The starting design is an antibody Fv that lies across the helices of a TetR family transcriptional regulator C-terminal domain-containing protein from Streptosporangiales. All structures and binding effects here are computed, not measured.

Target: MPVAEVAELAARLVHAELREDRRRTLARYELALEATRRPELRALYDARGRHFRRTAVALLAAAGSNDPERHGDRLVAFAEGLMFYALAGAGAEPGLDDLRTAVRDFLNGVLR

Starting design: VH: EVKLDETGGGLVQPGRPMKLSCVASGFPFQFFTHNWVRQSPEKGLEWVAQIKAKAYNYETYYSDSVKGRFTISRDDSKSSVYLQMNNLRAEDMGIYYCTSYLSFFNYWGQGTLVTVSA VL: DVVMTQTPLSLPVSLGDQASISCRSSQSLLDLFFDERLHWYLQKPGQSPKLLIYKASNRSSGVPDRFSGSGSGTDFTLKISRVEAEDLGVYFCSQDVQLPITFGGGTKLEIK

Predicted starting complex, target first:
Amino acid sequence: MPVAEVAELAARLVHAELREDRRRTLARYELALEATRRPELRALYDARGRHFRRTAVALLAAAGSNDPERHGDRLVAFAEGLMFYALAGAGAEPGLDDLRTAVRDFLNGVLR
Amino acid sequence: EVKLDETGGGLVQPGRPMKLSCVASGFPFQFFTHNWVRQSPEKGLEWVAQIKAKAYNYETYYSDSVKGRFTISRDDSKSSVYLQMNNLRAEDMGIYYCTSYLSFFNYWGQGTLVTVSA
Amino acid sequence: DVVMTQTPLSLPVSLGDQASISCRSSQSLLDLFFDERLHWYLQKPGQSPKLLIYKASNRSSGVPDRFSGSGSGTDFTLKISRVEAEDLGVYFCSQDVQLPITFGGGTKLEIK
Repeated sequence: MPVAEVAELAARLVHAELREDRRRTLARYELALEATRRPELRALYDARGRHFRRTAVALLAAAGSNDPERHGDRLVAFAEGLMFYALAGAGAEPGLDDLRTAVRDFLNGVLR
Repeated sequence: EVKLDETGGGLVQPGRPMKLSCVASGFPFQFFTHNWVRQSPEKGLEWVAQIKAKAYNYETYYSDSVKGRFTISRDDSKSSVYLQMNNLRAEDMGIYYCTSYLSFFNYWGQGTLVTVSA
Repeated sequence: DVVMTQTPLSLPVSLGDQASISCRSSQSLLDLFFDERLHWYLQKPGQSPKLLIYKASNRSSGVPDRFSGSGSGTDFTLKISRVEAEDLGVYFCSQDVQLPITFGGGTKLEIK
């Protein structure tokens, strides 16, 4: 699958997450931090992490990655960083074109 | 433009088999989860079967009313999903929709009518 | 199975009226990702259902802003601020927090 098509799909998924109810997304971050302090919540966040990782690994495999599991983990971390910076950090909320560029740059970096 | 195009419906006698097909275009089919959902006047909308994408090992799930009789499958190279229906009963009558989803992407076909008549 | 109960079953309106449709579930629709897995569909005469609102409050692409969804847990509401002729049809709520995916019985929005 061409890198541009993988980047488009990933960018649209991240953009949709940024458009969702801001209150709900900020609550997810609060509960993520609480899970670092309360072991009973950790299994919940491990399950969430596995879900996103499976999708990211599939995207990297379709793009021709030679290490889809490692590159998929990095894609998840990258996307989470973009979202957190926009919603809770100092960054402006990226538009869809900005996200297309960011994900393409990431993919070009990990795919050689 | 996104398209899901169901075929294969029609009139069938009780106890007989029928196979439905759904051909998709305009979206990256291989990453989507696909379902069959049926609609009848008596039961309304009723989920029938689901097949996951390759990332989830193409796992399949069935409603209790069809388990053991129906088989969902997909062919990503043809952007197609199928429903093999065996031992059809009067209660299986209805319009069968092919549906596809990933996150907020949610697509429905136009449906194909299945009539079960003695 | 999660039982979905819609009220009213029939909602006669005049064009320009506000309309409100209720959906209640037999259990919480909050998933592991803190999304309310409640979705609203409109089925116009002779057509298949089309997604209006996903995850309780998010409008699907192309859905006018006169449609809004709200609610959490087990109680959800779809509102139409000013009914137009194109809004007539049957509205369904649906949950996909767990299999089987289940649907409400429908609410027919019609001209009185």

Numbering is sequential along each chain, and residues not marked heavy or light are the target's. Heavy Pro28, Phe31 and Leu102 gather around target Leu9, while heavy Tyr56 meets target His51 and Arg54. The light chain covers a more charged surface, where light Asp35 pairs with target Arg28 and light Lys55 with target Glu20.

The first trial, heavy Phe104→Val, is favored by the calculation and becomes the current lead. Valine keeps the ring's contact with target Ala16, and light Asp35 gains a salt bridge to target Arg24. An aliphatic side chain appears sufficient here.

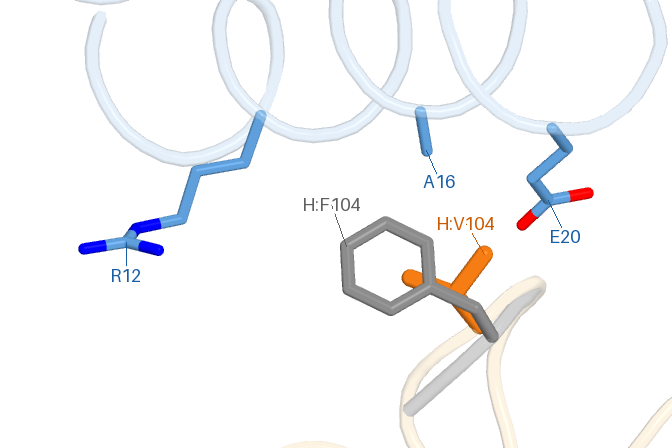
Heavy Phe104→Val near target Arg12, Ala16 and Glu20, with the old side chain gray, the new one orange and target residues blue. Each close-up shows one of several predicted models, with close polar atoms joined by dashes; the text goes by what most predictions agree on, which may be fewer bonds.

Heavy Phe31→Val + heavy Tyr56→Trp scores about level, so the lead stands. Valine holds target Ala58 and Leu59 but gives up Met1, Leu9 and Ala62; tryptophan stays against Arg54 without the hydrogen bond to His51. Heavy Gln30 and Phe32 pick up target Ala62 and Leu9, perhaps compensating.

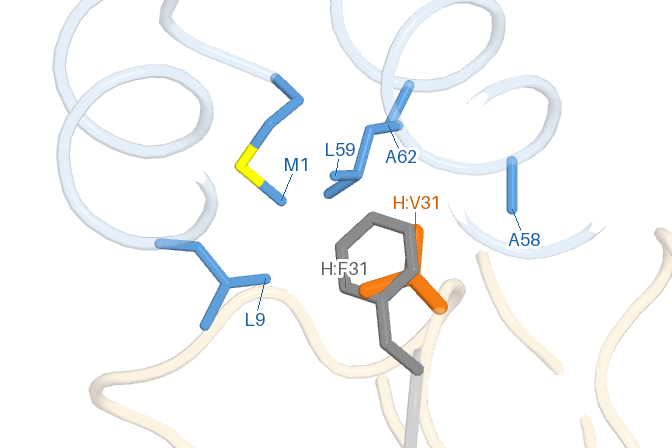
Heavy Phe31→Val among target Met1, Leu9, Ala58, Leu59 and Ala62.

Heavy Phe105→Ser is expected to reduce affinity and is dropped. The ring rests against target Leu9 and Arg12, whereas serine finds no lasting partner, probably being too short and polar to cover this helix face.

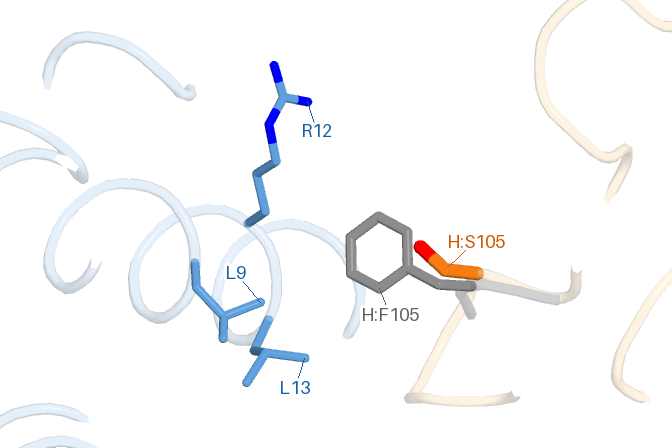
Heavy Phe105→Ser beside target Leu9, Arg12 and Leu13.

Heavy Pro28→Leu + light Phe33→Arg + light Glu36→Asp is superior by the score and is carried forward. Leucine touches target Met1 and Leu9, as proline does. Arginine retains contact with Arg48 and His51, adding a salt bridge to Glu17 and a backbone hydrogen bond to Arg48, though it approaches the like-charged Arg28. Light Asp36, unlike the glutamate, pairs with target Arg24, which light Asp35 releases. The credit cannot be divided among these mutations.

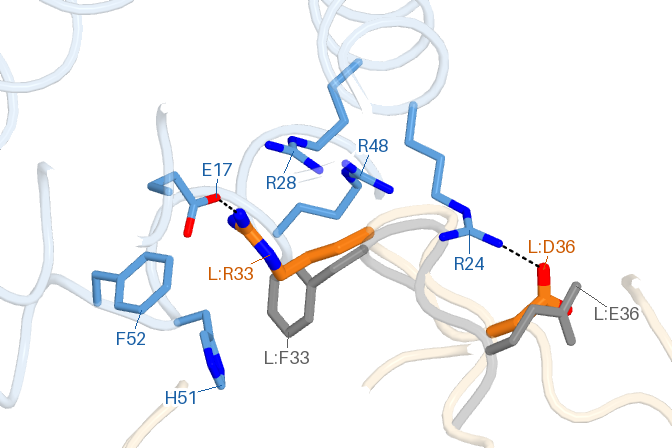
Light Phe33→Arg + light Glu36→Asp with target Glu17, Arg24, Arg28, Arg48 and His51.

Light Ser57→Ala makes little difference to the calculation and is not kept. Removing the hydroxyl costs a hydrogen bond to target Arg24, which may be dispensable because that arginine already pairs with light Asp36.

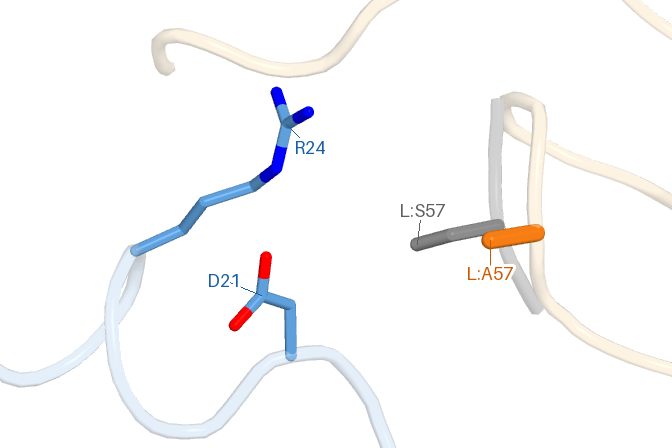
Light Ser57→Ala near target Asp21 and Arg24.

Heavy Phe31→Val + light Arg33→Phe + light Asp35→Asn leaves predicted affinity about the same, and the lead stays. Valine again covers only target Ala58 and Leu59. Phenylalanine trades arginine's polar interactions for contact with Phe52, while asparagine gives up both a salt bridge to Arg28 and an awkward proximity to Glu20. Lost attraction and relieved repulsion may roughly cancel.

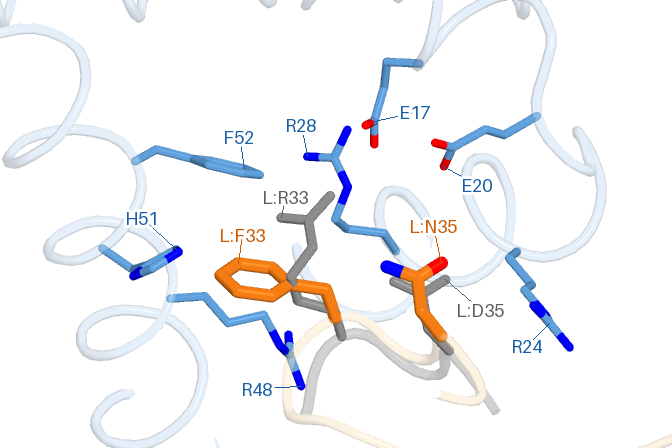
Light Arg33→Phe + light Asp35→Asn with target Glu17, Glu20, Arg28, Arg48 and Phe52.

The calculation strongly disfavors heavy Tyr56→Ile + light Leu32→Val, and the pair is discarded. Isoleucine loses tyrosine's contact with target Arg54; valine touches Leu44, but the backbone hydrogen bond to Arg48 is gone. Both new residues are β-branched and could distort their loops, so either may be responsible.

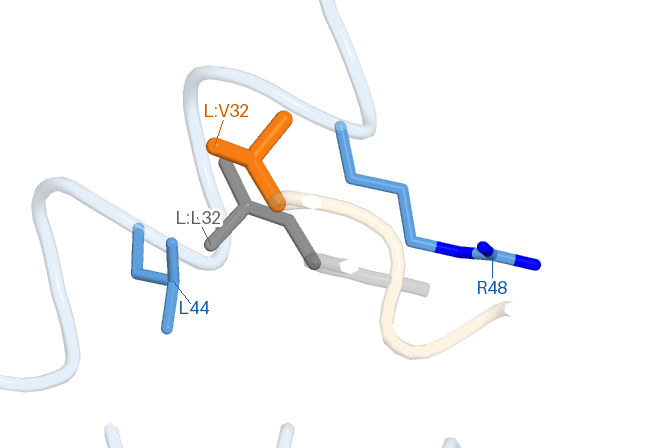
Light Leu32→Val beside target Leu44 and Arg48.

Heavy Phe31→Val + heavy Ser103→Phe + light Arg33→Phe is expected to enhance affinity and becomes the current lead. Where serine only grazes target Leu13, heavy Phe103 nestles among target Leu13, His51, Phe52 and Thr55. Valine keeps its smaller footprint, and light Phe33 lies against target Ala47 and Arg48, without the bridge to Glu17. Those two mutations also appear in the earlier neutral triple, which suggests, without isolating it, that burying the ring of heavy Phe103 drives the gain.

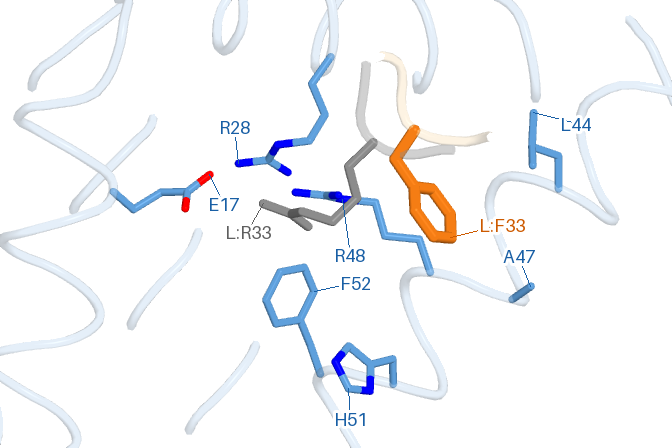
Light Arg33→Phe with target Glu17, Arg28, Ala47, Arg48 and His51.

Light Asp35→Asn, now alone, is favored by the calculation and retained. In this background the aspartate pairs with target Arg48, while asparagine merely brushes Arg24. Light Leu32, however, gains contact with target Leu31 and Arg48, and heavy Ala55 with target Arg54. Closer packing, or a lower cost of shedding water from a neutral amide, may outweigh the lost salt bridge.

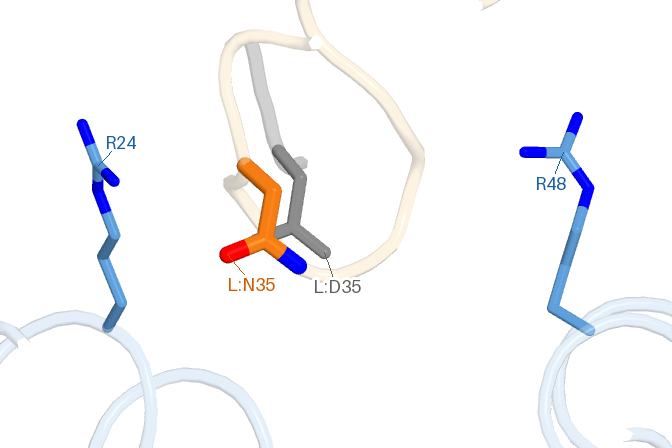
Light Asp35→Asn with target Arg24 and Arg48.

Light Ala56→Asn is inferior by the score and is set aside. Alanine just reaches target Arg24; asparagine makes no persistent contact, and light Leu32 and Phe33 slip from target Leu31 and Arg28. The larger residue possibly disturbs the neighboring loop.

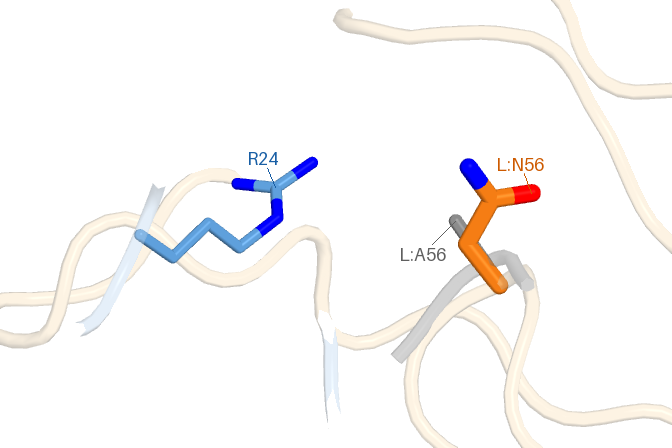
Light Ala56→Asn near target Arg24.

The reversion heavy Leu28→Pro is disfavored by the calculation, so leucine stays. Leucine lies along target Glu5, Val6 and Leu9, and proline along Met1, Glu5, Leu9 and Leu59, which hardly explains the result. The cost may lie elsewhere, as heavy Leu102 parts from target Leu9 and heavy Ala55 from target Arg54.

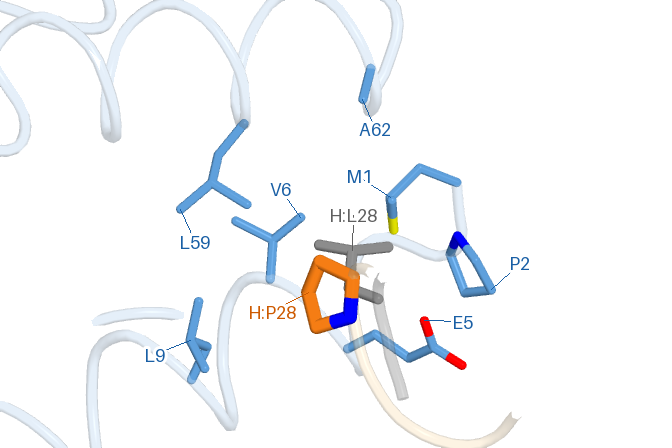
Heavy Leu28→Pro among target Met1, Glu5, Val6, Leu9 and Leu59.

Heavy Phe103→His + light Ala56→Thr is expected to reduce affinity and is not adopted. Histidine keeps target Leu13 but loses His51, Phe52 and Thr55, consistent with a site that prefers a larger, less polar ring. Threonine loses alanine's faint contact with Arg24, as asparagine does, and may share the blame.

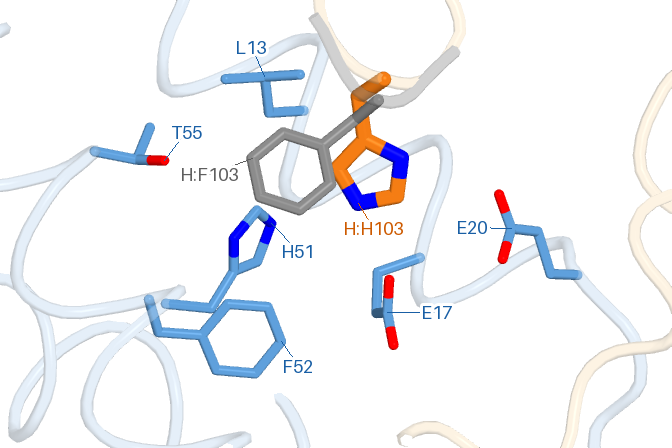
Heavy Phe103→His with target Leu13, His51, Phe52 and Thr55.

By the score, heavy Val104→Ile + light Arg37→His is superior, and it becomes the current lead. Isoleucine's extra carbon extends the contact from target Ala16 to Leu13. Histidine, replacing an arginine with no stable target partner, sits at the fringe of Arg48. Better hydrophobic filling and less positive charge near the target's arginines are both plausible causes.

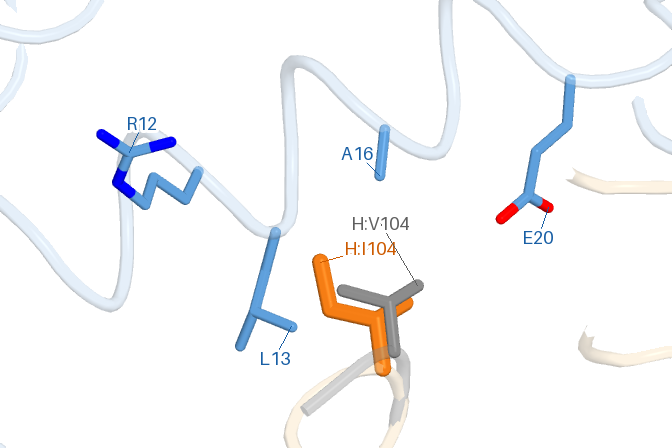
Heavy Val104→Ile beside target Arg12, Leu13, Ala16 and Glu20.

Heavy Ile104→Pro + light Asp31→Ser + light Asp36→Trp is far inferior by the score and is rejected. Proline keeps target Ala16 but loses Leu13. The aspartates' salt bridges, to Arg48 and Arg24 respectively, vanish, and neither replacement finds a steady partner. Lost charge pairing and a loosened heavy CDR3 probably both contribute.

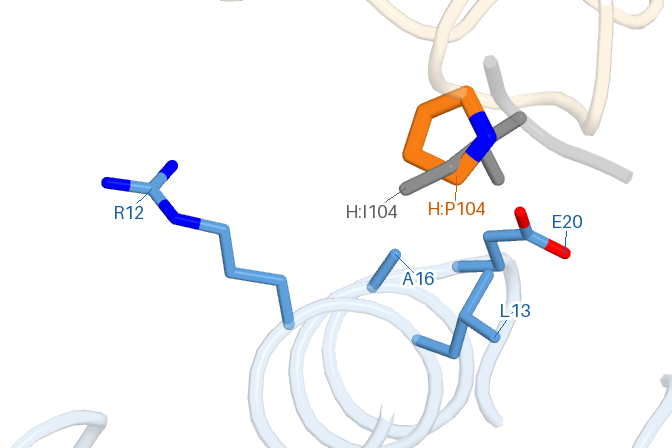
Heavy Ile104→Pro beside target Arg12, Leu13, Ala16 and Glu20.

The best design overall carries heavy Pro28→Leu + Phe31→Val + Ser103→Phe + Phe104→Ile and light Asp35→Asn + Glu36→Asp + Arg37→His. The calculation favors it over the start by a wide margin, and its interface is predicted with confidence.

Final design: VH: EVKLDETGGGLVQPGRPMKLSCVASGFLFQVFTHNWVRQSPEKGLEWVAQIKAKAYNYETYYSDSVKGRFTISRDDSKSSVYLQMNNLRAEDMGIYYCTSYLFIFNYWGQGTLVTVSA VL: DVVMTQTPLSLPVSLGDQASISCRSSQSLLDLFFNDHLHWYLQKPGQSPKLLIYKASNRSSGVPDRFSGSGSGTDFTLKISRVEAEDLGVYFCSQDVQLPITFGGGTKLEIK

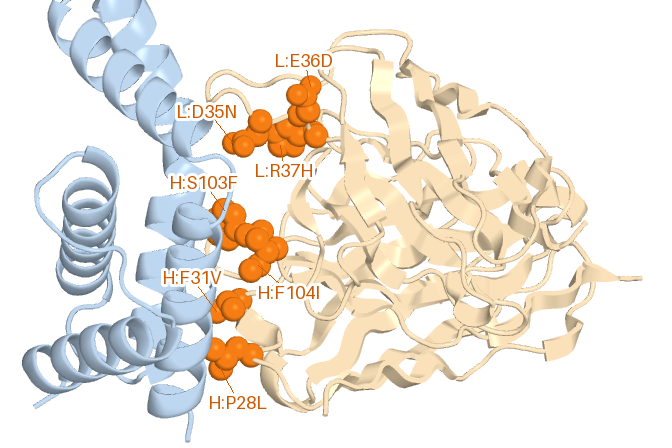
The final complex, with the target pale blue, the binder pale orange and side chains that differ from the start as orange spheres.

Against this target, the predictions favor a hydrophobic heavy CDR3 over the helix bearing target Leu9, Leu13 and Ala16. That means leucine at heavy 102, phenylalanine at heavy 103 reaching target His51 and Phe52, a branched aliphatic residue at heavy 104 and phenylalanine at heavy 105. Around this core they favor leucine at heavy 28 and an aromatic ring at heavy 56, while valine suffices at heavy 31.

On the other chain, they favor nonpolar light Leu32 and Phe33 by target Leu31, flanked by selected charges: light Asp31 for target Arg48, light Asp36 for target Arg24 and light Lys55 for target Glu20. Not every salt bridge helps, since light 35 scores better as asparagine. They argue against serine at heavy 105, proline at heavy 28 and enlarging light Ala56. On the weaker evidence of combined mutations, they also discourage histidine at heavy 103, proline at heavy 104, β-branched residues at heavy 56 and light 32, and removing light Asp31 and Asp36.